Interviewer: The target is a putative pterin-4-alpha-carbinolamine dehydratase from Limnohabitans.

Target sequence: MRAEKLNAAQIQEAVAKLDAWTLDTDTNTIEKTWTFDSFPTAMAFFAQAGALAERLDHHPEFLSTYTRMRVRLWTHDVNGLTHLDFELATAIDHLVATEFSQRVRSTEPPCA

Starting antibody Fv: VH: QITLKESGPTLVKPTQTLTLTCTVSGFSLSEYSVHWIRQPPGKALEWLGVIFIDGSTNYNAAFMSRLTITKDNSKNQVVLTMNNMDPVDTATYYCARPELLIFAFVYWGQGTLVTVSS VL: DIQMTQSPSSLSASVGDRVTITCKASQDINKYLAWYQQKPGKAPKLLIYDASKLHTGVPDRFSGSGYGTDFTFTISSLQPEDIATYFCQQNYNRLWTFGQGTKLEIK

Structure prediction before any mutation:
């Protein structure tokens, strides 16, 4: 069965359970960015997060800038958010907590 | 088919260094981390450490002063080295790998018993 | 480090009995707890992950529950082949701590 688009109340509840993901209500997306201690570590994260996405058959947008990796999630079919977006977000947070937590350094300020 | 197999000596003397090799098949060490776990006869499982896909490691604090884990991706081998062995280190040593989305140890080697005695 | 305290250490029960084993974490580990079965001379086998999800091929007489610090593993009707030692294990962080185990015997 196709995943159904979540309403605003469902989205608020789901986002509240996540760790530091940002909701963009204008685009109906959630996103999070990590800065890793090295480029090889960022590439390892990309590979593992990609494998999680492939296993769930639900694929994010990745943006890679050196040691910084942004993940953005939404469901194209419904032009919004579904439970699949939050399931993948949760799996990625767990991946970081178990495999990468000592390799994540403080986020640098955005360039002006 | 995913497999892991431990090999190395079954008997070491106190103070000697133990070296065990985990040979993996059915997956790449560039894609998955591998862990070492031991179990003294009749006792609990003890997690020893992990080598991650990028070659970095994390160790149980109780063992970190004498434990080293390395790997060779081209040989599909993960190597455990433990210095200054003592009779209390007599145990079955396992290598194991977690599974995606499960994050628990789905794949285990058969284990190898290492006896430390004079 | 997160300590996992398992009870009882050993347990004797009859075929058909309901068996319950508990596991307590020294701090909140969310749902990130696994249960393993280990038969003599064999490597551990994963039964349950995320506190309550059955791993593929595991009979449904096995179940798990809990969240945070207190977790329970249940065999609804004990079978002869369930003679084993059972371990809990947290995978919340990068240290993968095991409980001390529960040896289950048939009367």

Designer: All structures and outcomes here are computed predictions, untested by experiment.

Interviewer: Numbering each chain sequentially, how does VH L100D with VL N91L fare?

Designer: It ranks far lower than the start, which remains the current lead. Originally, VH L100 rests against target A51 and L52, and VL N91 makes a backbone hydrogen bond to target H94. The mutant cannot be placed reliably. A charge may suit that nonpolar patch poorly, but either mutation could be responsible.

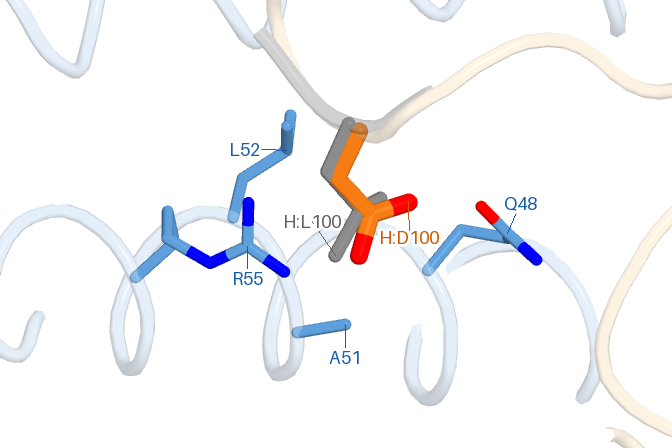
VH L100D is overlaid on the earlier pose, with the old side chain gray, the new one orange, and target Q48, A51, L52 and R55 blue. These views use one predicted model apiece and draw its polar contacts as dashes; the text counts only contacts that most of the models share.

Interviewer: What about VH E99Y with VL R94T?

Designer: That pair is predicted to be harmful. Beforehand, VH E99 grazes target R55, while VL R94 lies against target T98, S101 and Q102. The new pose is too uncertain to explain the drop.

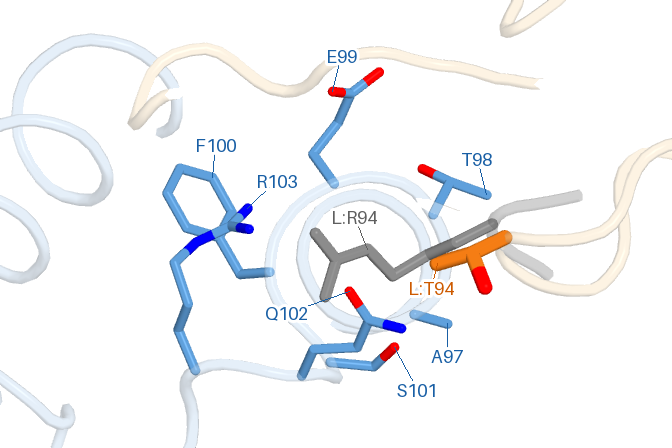
VL R94T is shown with target A97 through R103.

Interviewer: And VL R94A alone?

Designer: It ranks higher and becomes the current lead. Alanine keeps the contact with target T98 and gives up S101 and Q102, while VH N58 gains a hydrogen bond to target Q102. Removing a long, positive side chain near target R103 may let that loop settle.

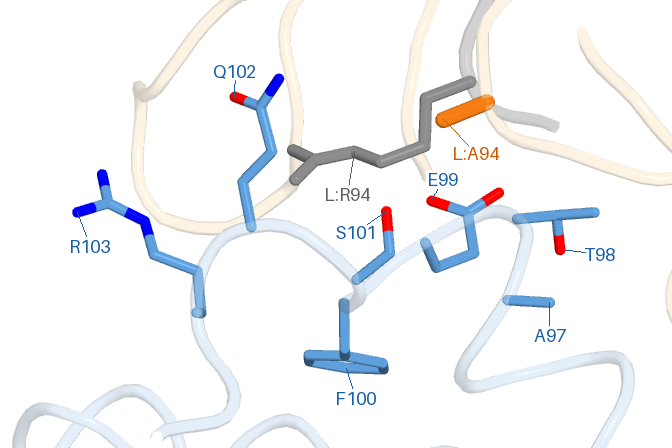
VL R94A is shown with target A97 through R103.

Interviewer: What do VH Y32K and VH L100V do together?

Designer: The modelled interaction gets much weaker. VH position 32 loses its light touch on target Q48, and VH position 100 trades target A51, L52 and R55 for Q48 and E99. Hydrogen bonds to target T41 and R103 also vanish, suggesting a shifted interface, though neither mutation is isolated.

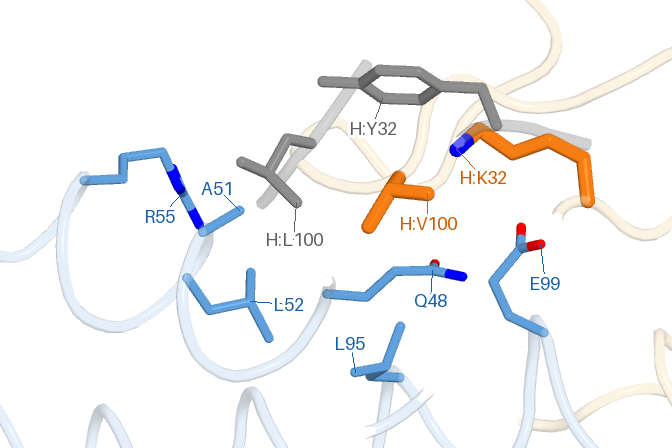
VH L100V and Y32K appear with target Q48, A51, L52, R55 and E99.

Interviewer: How about VH F103S?

Designer: It is far inferior by the score. The phenylalanine sits against target L52, H94 and L95, whereas serine yields no dependable pose. It is probably too small and polar to fill that space.

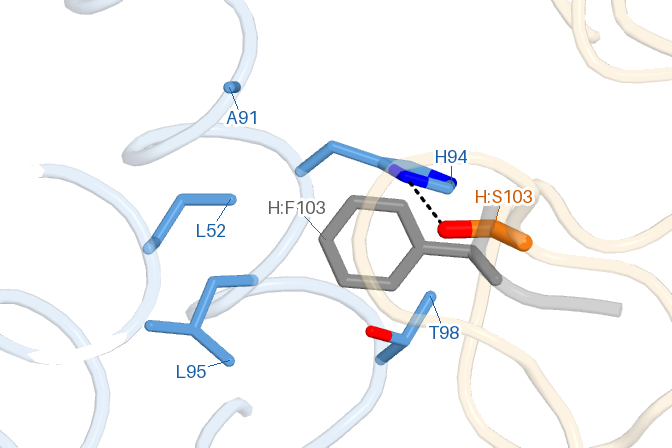
VH F103S appears with target L52, H94 and L95.

Interviewer: And VH G55D?

Designer: The ranking is about level, so it is not kept. Neither residue at this CDR-H2 position makes lasting contact with the target.

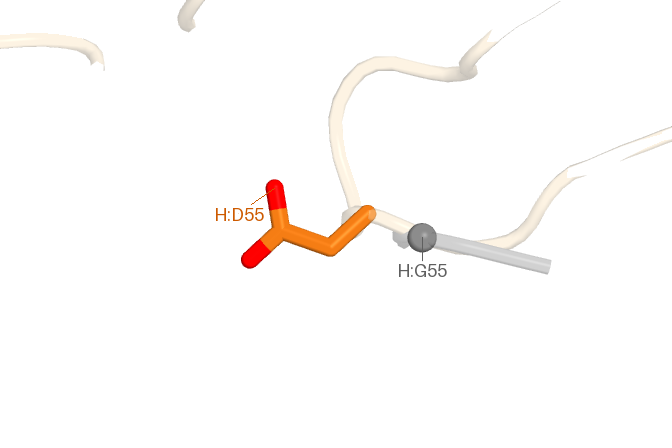
VH G55D has no target residue near enough to draw.

Interviewer: What happens with VH E31M plus VH S56Y?

Designer: This mutant is expected to be a much stronger binder and becomes the current lead. VH M31 retains the backbone hydrogen bond to target Q48 and adds contact with target A47. VH Y56 replaces serine's hydrogen bond to target R103 with packing, and VH F52 joins it there. Aromatic rings suit arginine's flat, charged end, but the credit cannot be divided between the mutations.

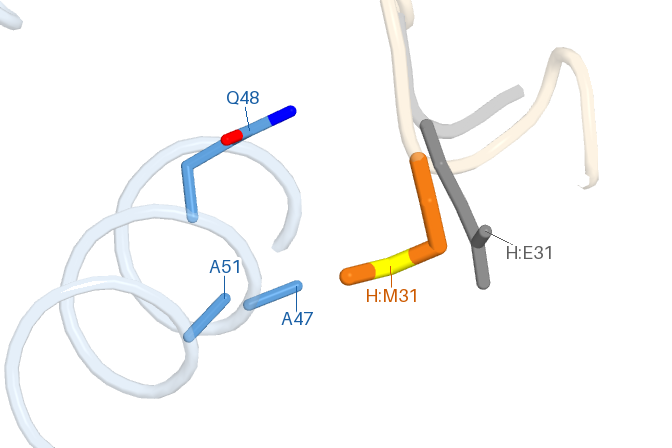
VH E31M is shown with target A47, Q48 and A51.

Interviewer: And VH G55D on this background?

Designer: Here it is predicted to be helpful and joins the current lead. The position still makes no lasting target contact. Neighboring VH Y56 gains a hydrogen bond to target Q102, while VH M31 loses target A47 and Q48, and VH S33 loses its hydrogen bond to target E99. Aspartate may reposition the tyrosine's loop, though the contacts do not clearly explain the gain.

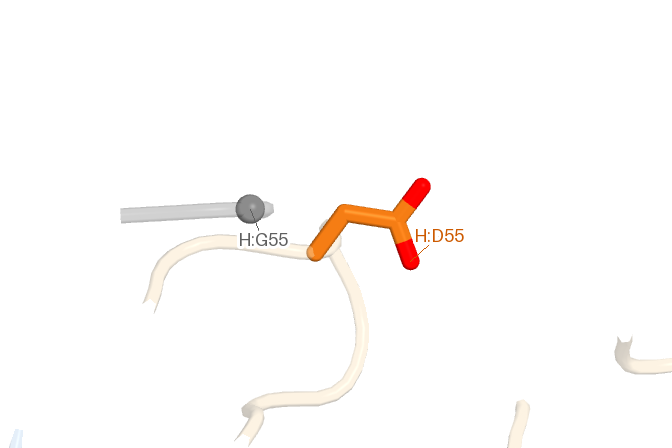
VH G55D is shown without target residues, none being close enough.

Interviewer: What does VH D54N do?

Designer: It ranks far lower. The aspartate touches target A44 and forms a salt bridge with target R103; asparagine only brushes those residues and target T41. Their shapes are similar, so the lost charge is the likely cause.

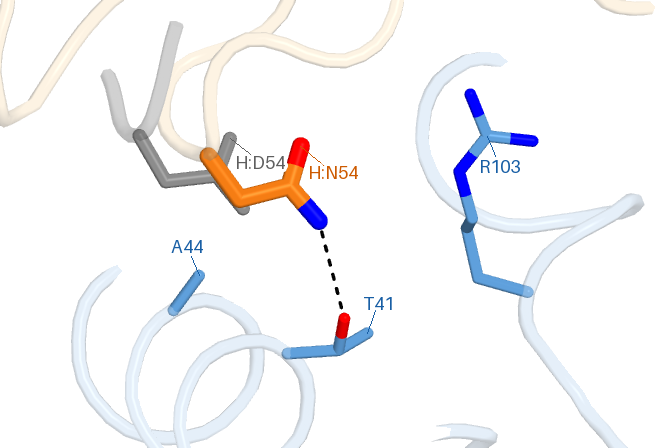
VH D54N appears with target T41, A44 and R103.

Interviewer: How does VH F52W with VH L100F compare?

Designer: It is expected to be a much weaker binder. VH W52 keeps target E99 and adds T98, but VH F100 retains only target A51, losing L52 and R55. VH I53 also leaves target A44, and VH F103 leaves target L52. Together, the larger rings may disturb the fit against the helices.

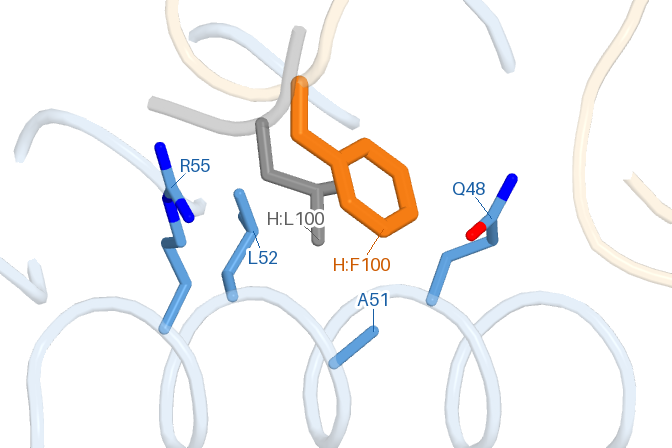
VH L100F is shown with target Q48, A51, L52 and R55.

Interviewer: And VH F52K?

Designer: It is inferior by the score. Lysine still lies against target E99, but without a salt bridge. VH M31 and S33 regain their contacts, while VH D54 loses target A44 and VH Y56 loses its bond to target Q102. The ring may support CDR-H2 better.

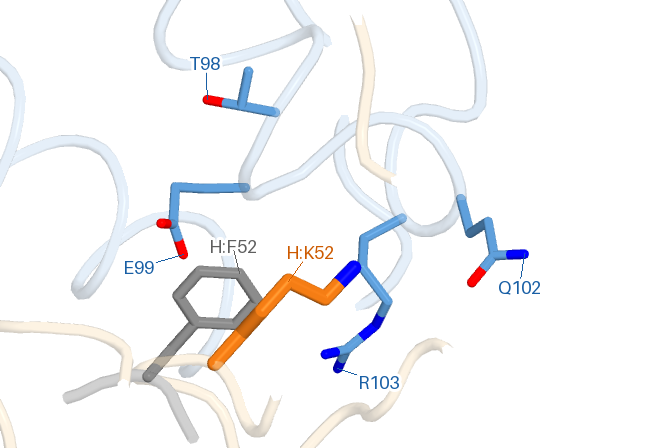
VH F52K appears with target T98, E99, Q102 and R103.

Interviewer: What about VH F103N with VL Y92H?

Designer: The modelled interaction gets weaker. VH F103 spans target L52, A91, H94 and L95, whereas asparagine reaches only H94, albeit with a hydrogen bond. VL position 92 skims target H94, A97 and T98 either way. Lost nonpolar packing is a plausible cause, although the VL mutation may contribute.

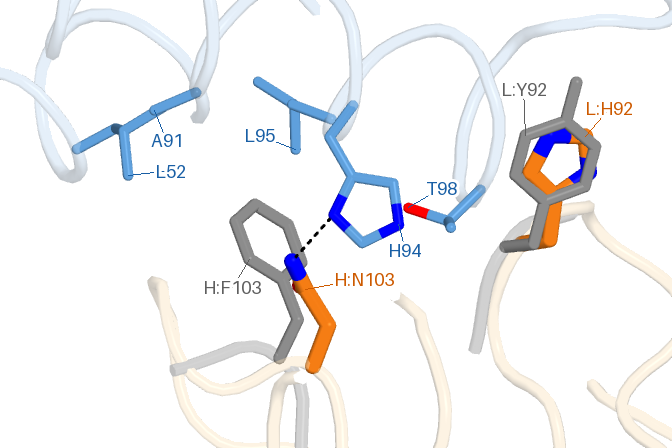
VH F103N and VL Y92H appear with target L52, A91, H94, L95 and T98.

Interviewer: And VH F52Y with VH E99D?

Designer: The pair is predicted to be harmless but no improvement, so the current lead stands. VH Y52 keeps the contact with target E99 and adds a hydrogen bond to the backbone of target T98. VH D99 preserves glutamate's salt bridge to target R55. However, VH R97 now sits near that arginine, and repulsion may offset any gain.

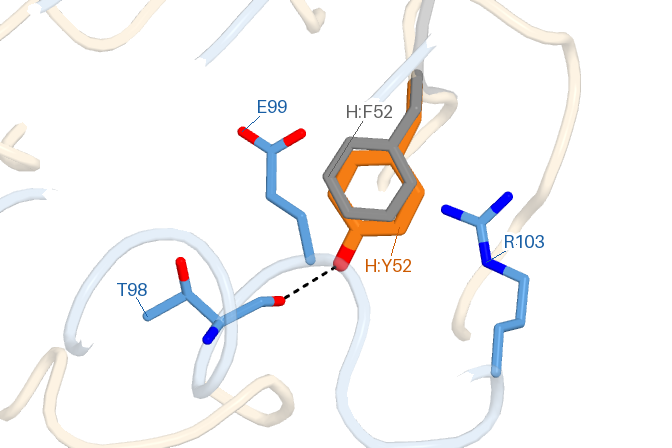
VH F52Y is shown with target T98, E99 and R103.

Interviewer: How does VH L100W fare?

Designer: It ranks about the same and is not carried forward. Like leucine, tryptophan covers target A51, L52 and R55, and the mutant adds a backbone hydrogen bond to R55. Bulk seems tolerable when that coverage survives.

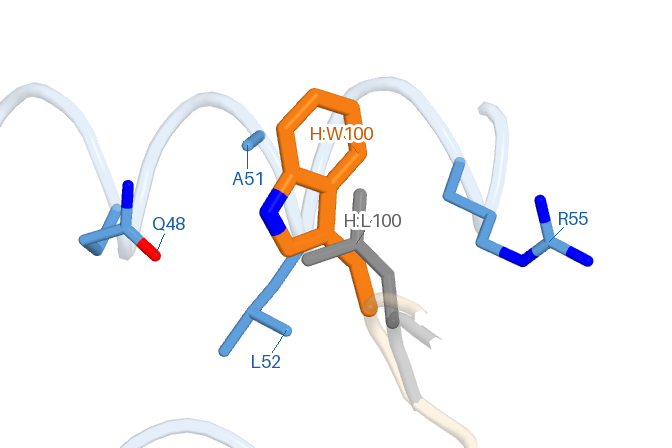
VH L100W appears with target Q48, A51, L52 and R55.

Interviewer: And VH D54M?

Designer: It is predicted to be harmful. Methionine keeps target A44 and reaches P40, but forfeits the salt bridge to target R103. That packing may explain why it costs less than asparagine.

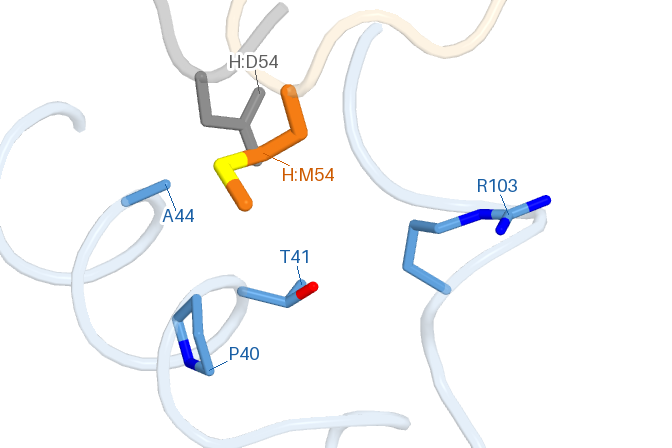
VH D54M is shown with target P40, T41, A44 and R103.

Interviewer: Which design ranks highest overall?

Designer: The one carrying VL R94A with VH E31M, G55D and S56Y, which ranks far above the start and has a confidently predicted interface.

Its sequence: VH: QITLKESGPTLVKPTQTLTLTCTVSGFSLSMYSVHWIRQPPGKALEWLGVIFIDDYTNYNAAFMSRLTITKDNSKNQVVLTMNNMDPVDTATYYCARPELLIFAFVYWGQGTLVTVSS VL: DIQMTQSPSSLSASVGDRVTITCKASQDINKYLAWYQQKPGKAPKLLIYDASKLHTGVPDRFSGSGYGTDFTFTISSLQPEDIATYFCQQNYNALWTFGQGTKLEIK

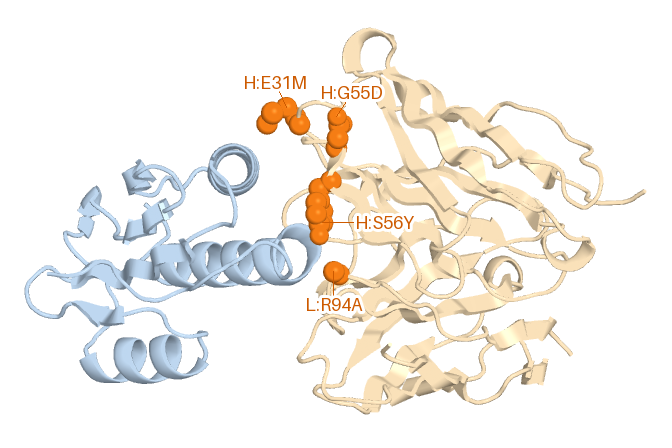
The final complex shows the target in pale blue, the binder in pale orange and the mutated side chains as orange spheres.

Interviewer: What does this target want from a binder?

Designer: The predictions favor a nonpolar CDR-H3 against the target's helices: VH L100 and L101 across target A51, L52, R55 and L56, and aromatic VH F103 against target L52, A91, H94 and L95. Alongside, VL Y32 and W96 cover target H94 and T98.

Around that core, they favor acids facing arginines, with VH D54 at target R103 and VH E99 or D99 at target R55. Rings suit VH positions 52 and 56, and small VL A94 fits beside target T98, its backbone bonding to that of target A97. VH D55 helps only with VH M31 and Y56 in place.

They disfavor neutralizing VH D54, lysine at VH position 52, small polar residues at VH position 103, and changes that pull VH position 100 off target L52 and R55.